Mutating a nanobody against the delta subunit of a pyruvate oxidoreductase

The target is the delta subunit of pyruvate ferredoxin/flavodoxin oxidoreductase from Thermoprotei, or possibly one domain of it: MSGTASKLLAKPVVGAVAAGSWRTERPVVDMSKCRLCGVCWLYCPDGVIEIDEDARLVKIDYDYCKGCGVCAAECPFKAISMVREHE

The starting nanobody, numbered sequentially along its chain, is: QVQLVESGGGLVQAGGSLRLSCAASGITSSIYFMAWYRQDPGKQRALVARINIIGKPRYDDSVKGRFTISRDNAKNTVHLQMNSLKPEDTAVYYCNAESAYYYPDYWGQGTQVTVSS

This is the structural model for those sequences.
Amino acid sequence: MSGTASKLLAKPVVGAVAAGSWRTERPVVDMSKCRLCGVCWLYCPDGVIEIDEDARLVKIDYDYCKGCGVCAAECPFKAISMVREHE
Amino acid sequence: QVQLVESGGGLVQAGGSLRLSCAASGITSSIYFMAWYRQDPGKQRALVARINIIGKPRYDDSVKGRFTISRDNAKNTVHLQMNSLKPEDTAVYYCNAESAYYYPDYWGQGTQVTVSS
């Protein structure tokens, strides 16, 4: 068992701890519609979105995304859809 | 009424610098992108640099490392710092703003940049 401080700096992959296990829907970005405007990053309460201008991608950390749907609702280009999680 | 006012263009020797500025007024909604375009004779306007609402820039490959775009969201201004200028940079430069859903882009009148050998 590592020191408490060092262990807490890493993102855990634990079902009951990771937000993904509570999620009924997840956001999916349609890169053909996305303009990389940054609105989704700005409004994400979980802080799980990265705008990568060099790769021209929006990256979502699904381990910590709670599926609230704010990014889909606020996207000015309608590039984000909420899709149901697998059973 | 929405108005984009450009400044800072002019004549400069190769290797020199210019700083273009653009102030947007009359806009009552969020500006999602501010950008600089250039127009060469006989061609459509081409993107030089763009900056999104959270301050992330994108550059045309020909200007990377030489030009820097920045914006001030509180003042609705955008700047283009143009360093190490080359004669090939000679063009009319246009300020562009994309403000809200379903609205057309807004454009400035353009400012001439001329780089002499």

Every structure here is computed, and every statement about binding is inferred from those models rather than measured.

We begin with the starting design as our baseline and the mutation N52S, in the nanobody's CDR2. N52 hydrogen-bonds to the backbone of target L36 and C37 and rests against C37. Predicted affinity falls sharply, and the model no longer places the nanobody with any confidence. Serine can also form hydrogen bonds, but it is shorter, so it probably cannot reach the backbone as the asparagine does.

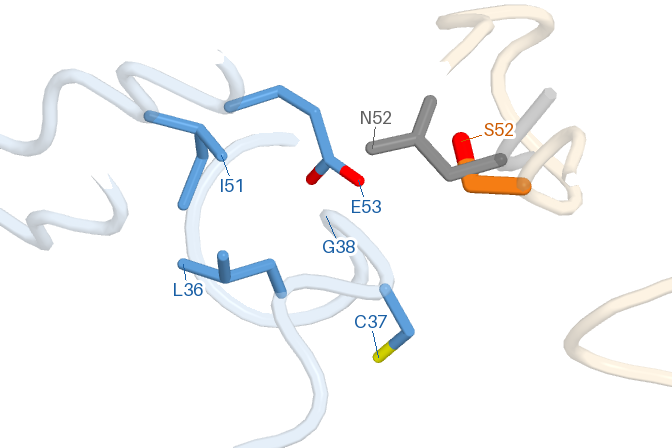
N52S near target L36, C37 and G38, with the old side chain in gray, the new one in orange and target residues in blue. Throughout, dashed lines are the polar contacts of just the one model drawn; only those that persist from model to model count as bonds in the text.

Two residues along is I54V. The binder's isoleucine lies against target G38, W41 and I51. This variant ranks far worse, with no reliable binding geometry. Valine is only one carbon smaller, which suggests that, with its present neighbors, this position has little nonpolar contact to spare.

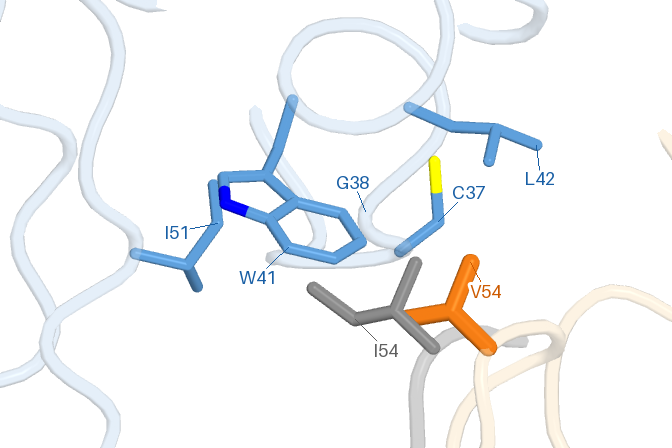
I54V beside target G38, W41, L42 and I51.

Between those positions sits I53, which the next variant changes with I53F. Its backbone hydrogen-bonds to that of target C37, and it touches G38. The ranking stays about the same. Phenylalanine keeps the backbone bond and meets target V39 and L42 instead of G38, apparently an even trade, and we keep isoleucine.

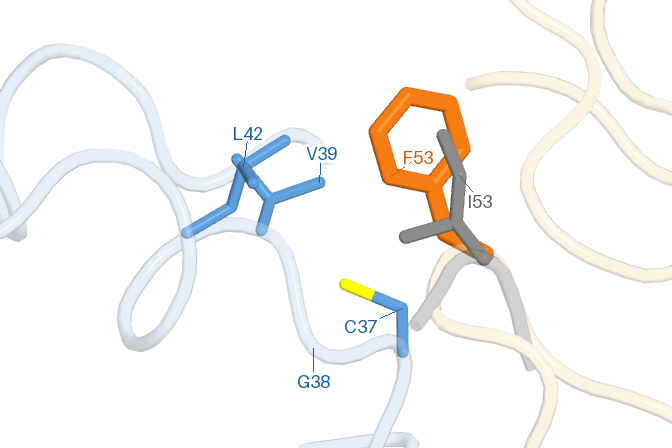
I53F with target C37, G38, V39 and L42.

Now take P57R, also in CDR2, where the proline only grazes target E53. The variant underperforms in silico, and its placement becomes uncertain. So faint a contact does not explain the loss. Proline restricts the backbone, however, and may help hold the loop in shape.

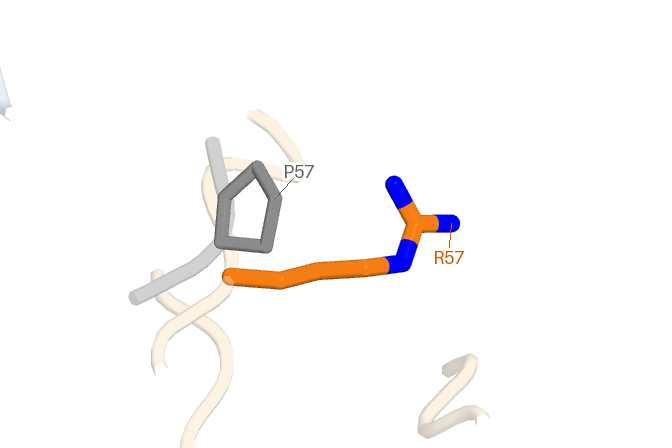
P57R, with no target residue near enough to be drawn.

The next variant combines R50K, I53K and P57A. The binder's R50 hydrogen-bonds to the backbone of target R35, close to the positive charges of R35 and R56. I53 sits on target C37 and G38, and P57 skims E53. Together these mutations are predicted to destabilize the complex severely, and no dependable arrangement emerges. A charge at the nonpolar 53 site, a lost arginine bond or a looser loop could each contribute.

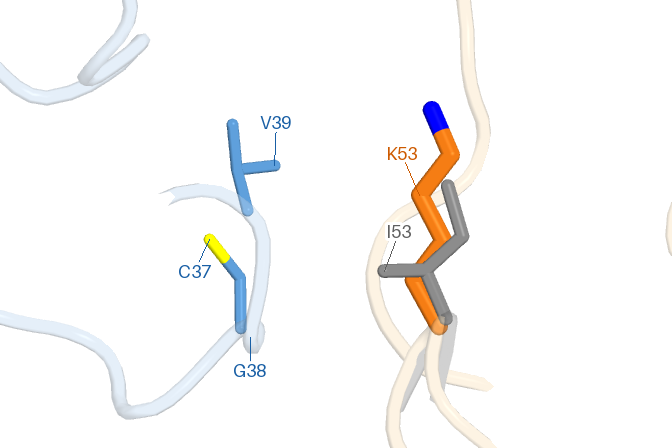
I53K, from the combined variant, near target C37, G38 and V39.

Consider F33D, I53M and I54V together. F33, in CDR1, covers target R35, L36, C37 and F77, while the two isoleucines meet the surface around G38. This is expected to be a much weaker binder, and the model cannot settle on a position for it. Replacing an aromatic ring with a charge on a largely nonpolar patch is plausibly costly, but I54V alone already causes a large drop, so we cannot isolate that cost.

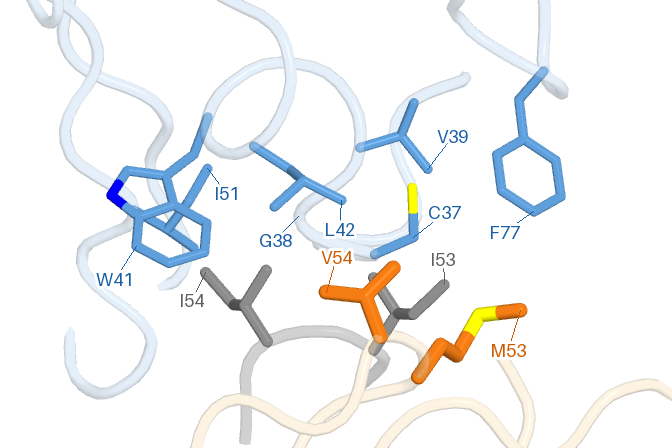
I54V and I53M among target C37, G38, V39, W41 and I51.

With R50Q we change only the arginine that bonds to the backbone of target R35. Predicted affinity holds about level. Glutamine hardly reaches R35, and the binder's N52 loses its hydrogen bond to C37. Relief from repulsion by target R35 and R56 may offset those lost bonds. The baseline keeps arginine.

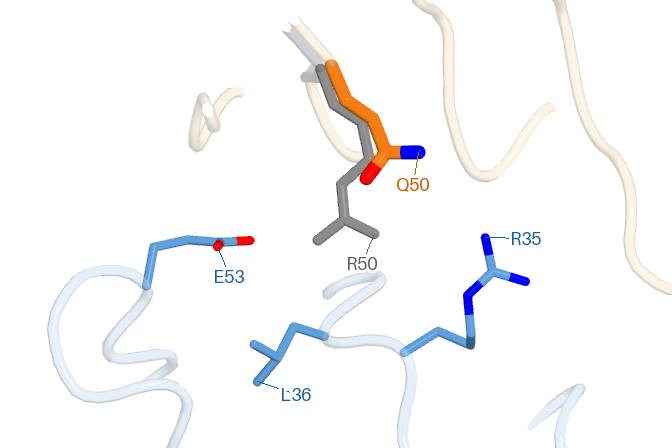
R50Q near target R35, L36 and E53.

P57K returns us to the proline at the fringe of target E53. It ranks worse, and there is no trustworthy bound structure to inspect. Lysine and arginine thus behave alike here, although we cannot separate the loss of proline from the arrival of positive charge.

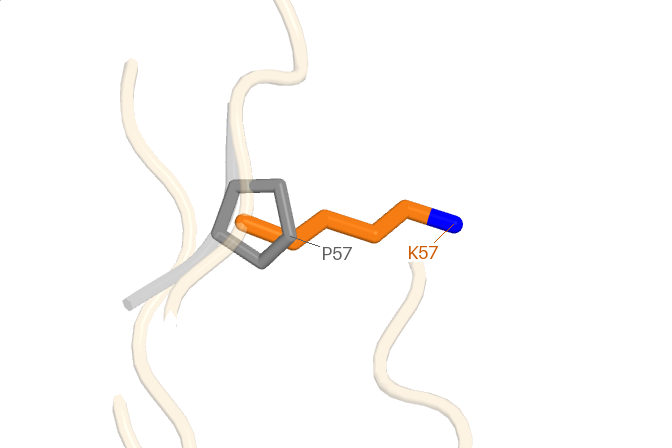
P57K, shown without target residues because none is close enough.

Over in CDR3, Y102F removes the hydroxyl from a tyrosine that just brushes target K78. The prediction is essentially unchanged. Phenylalanine makes no consistent contact, so this position seems peripheral, and the tyrosine stays.

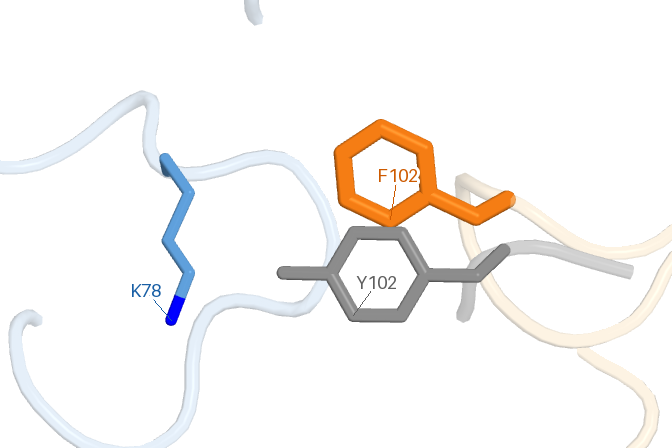
Y102F beside target K78.

Next come I54Y, E98F and Y101M in one variant. I54 nestles against target G38, W41 and I51, while in CDR3, E98 forms a salt bridge with target R35 and Y101 lightly touches P76. Predicted affinity drops steeply, leaving no convincing docked arrangement. Phenylalanine cannot make that salt bridge, and tyrosine may crowd the 54 site, but none of these mutations is tested alone.

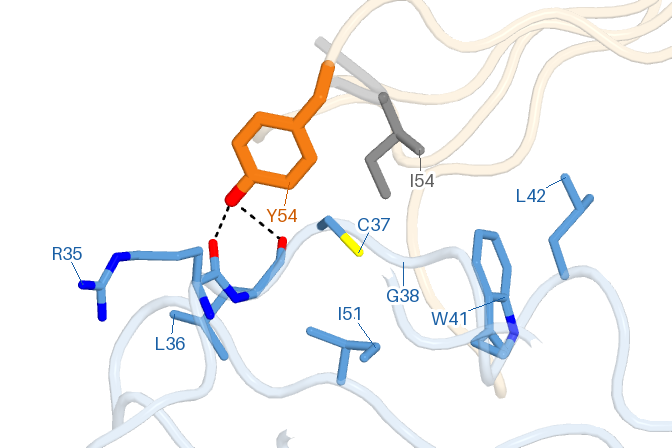
I54Y, from the combined variant, with target G38, W41, L42 and I51.

Another combination is I54V, K56M and S99A. I54 again starts against target G38, W41 and I51. K56, in CDR2, makes only glancing contact with target I51 and E53, and S99, in CDR3, has no lasting partner. This variant outperforms the baseline in silico, and all three mutations carry forward.

V54 now touches target L8, G38 and L42, and M56 lies along S6, L8, L36, I51 and E53, while A99 still has no regular contact. The binder's R58 leaves target R56 for a salt bridge with E53, P57 meets target G3, and I53 loses its backbone bond to C37. Since I54V alone ranks far worse, its companions evidently change what the site accepts. Methionine's broad nonpolar contact is the likeliest explanation, though no variant isolates it.

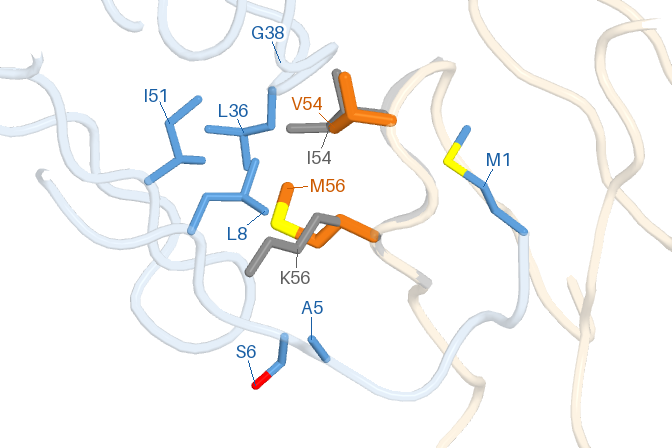
I54V and K56M near target S6, L8, L36, G38 and I51, with the old binder laid onto the new pose.

On this new baseline we have Y32V, in CDR1, where the tyrosine leans on target V39, P76 and F77. It ranks about the same and is not kept. Valine holds P76 and F77 and swaps V39 for C37. Meanwhile the binder's I53 recovers its backbone bond and its contact with G38, and R58 packs less against target E53. These small gains and losses seem to cancel.

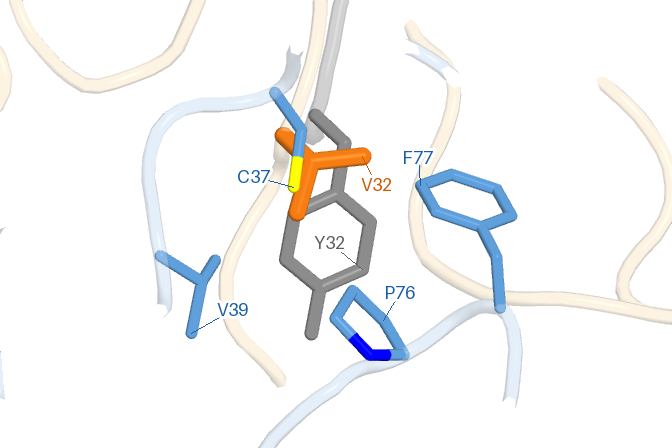
Y32V with target C37, V39, P76 and F77.

Next door, F33L replaces the ring that spans target R35, L36, C37 and F77. The mutation is predicted to stabilize the complex, and it joins the baseline. Leucine touches only R35 and C37, but the nanobody shifts. Its R50 now hydrogen-bonds to the backbone of target R35 and L36, forms a salt bridge with E53 and no longer sits near R56, while V54 and M56 let go of target L8 and S6, respectively. The smaller side chain probably permits a seating that suits R50, so its benefit may be mostly indirect.

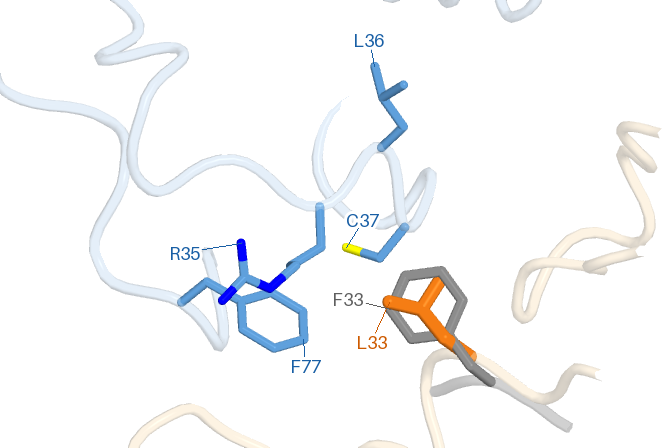
F33L against target R35, L36, C37 and F77.

R50Y then exchanges that arginine, with its backbone bonds and its bridge to target E53, for an aromatic residue. The variant ranks far below the baseline. Tyrosine hydrogen-bonds to target E53 and R56, but the backbone bonds and salt bridge are gone, and V54 and M56 lose target L42 and W41, respectively. Recall that glutamine is tolerated here in the starting design. Arginine may matter more in the shifted arrangement, or the rigid ring may disturb the loop's fit.

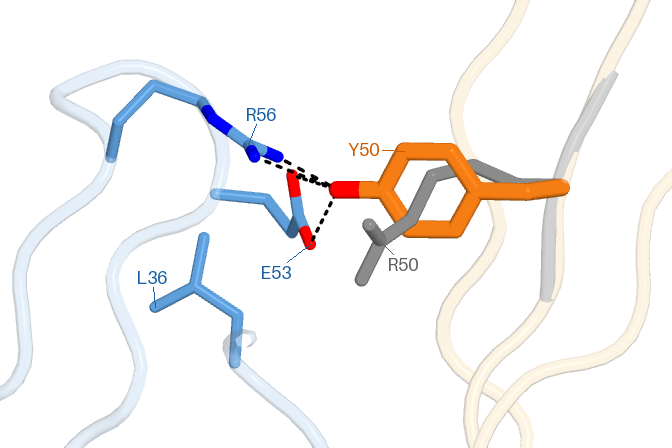
R50Y near target L36, E53 and R56, with the old binder superimposed on the new pose.

Now take L33V, V54R and Y101Q. In the baseline, L33 touches target R35 and C37, and V54 touches G38, W41 and L42. Y101 makes a backbone-to-backbone hydrogen bond with target P76 and rests on F77 and K78. The result is expected to be a far weaker binder. V33 keeps only C37 and R54 only W41, while R50 loses its bond to target L36 and M56 loses W41. Q101 preserves the tyrosine's contacts, and I53 gains a backbone bond to C37 and packing on G38 and V39. Thinner nonpolar contact at 33 and 54 is the likely cause, though we cannot divide the blame.

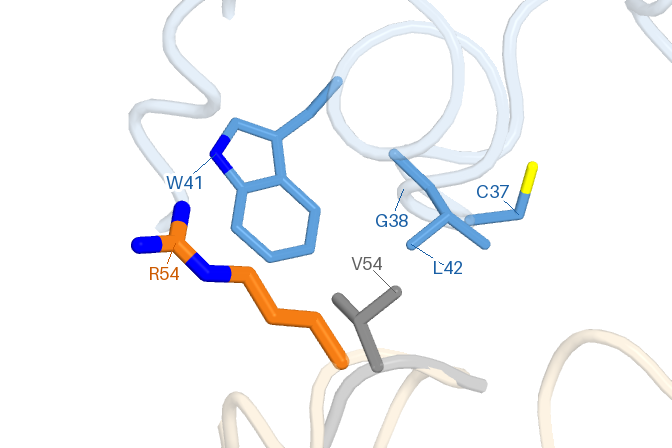
V54R, from the combined variant, beside target C37, G38, W41 and L42.

Y101E changes only the tyrosine that lies along target P76, F77 and K78. Predicted affinity barely moves, and the baseline stands. Glutamate keeps the backbone bond and the same neighbors, with no salt bridge to K78 appearing. This position seems to work largely through its main chain.

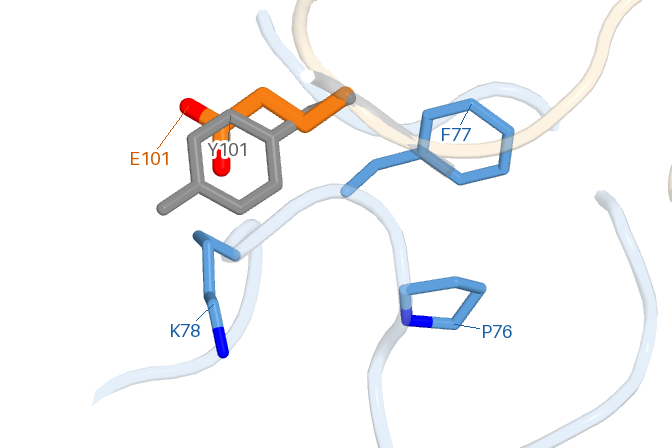
Y101E with target P76, F77 and K78.

The best design overall carries F33L, I54V, K56M and S99A. It ranks far better than the start, and its predicted interface is moderately confident.

Its sequence is: QVQLVESGGGLVQAGGSLRLSCAASGITSSIYLMAWYRQDPGKQRALVARINIVGMPRYDDSVKGRFTISRDNAKNTVHLQMNSLKPEDTAVYYCNAEAAYYYPDYWGQGTQVTVSS

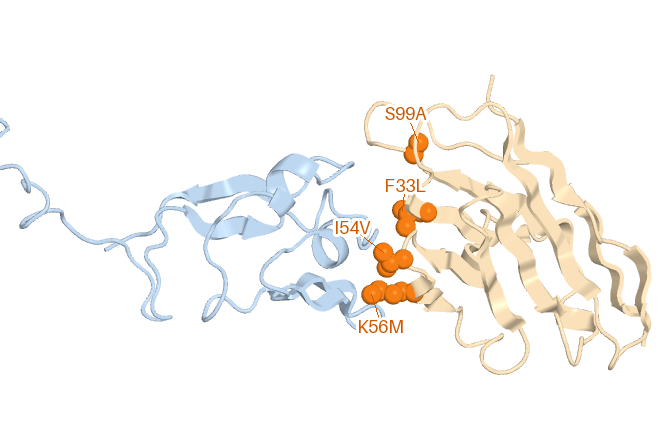
The whole final complex, with the target in pale blue, the binder in pale orange and side chains that differ from the start as orange spheres.

So what does this target want? The predictions favor a binder that hydrogen-bonds to the exposed backbone around target R35 and L36, using asparagine at 52 and, in the final arrangement, arginine at 50. The favored model also pairs charges, with the binder's R50 and R58 meeting target E53 and its E98 meeting target R35. Around these, the predictions prefer moderately sized nonpolar side chains: leucine at 33 against target R35 and C37, valine at 54 against G38, W41 and L42, and methionine at 56 against W41 and I51. That valine is favored only in the company of K56M and S99A.

Binder positions 32 and 101, near target P76 and F77, accept the single substitutions tried, as does the peripheral 102. The predictions argue against shortening N52, replacing P57 with a positive residue or putting tyrosine at 50. Less certainly, because the evidence comes from combined mutations, they also disfavor charge at 33, 53 or 54, a bulky ring at 54, and giving up the E98 salt bridge.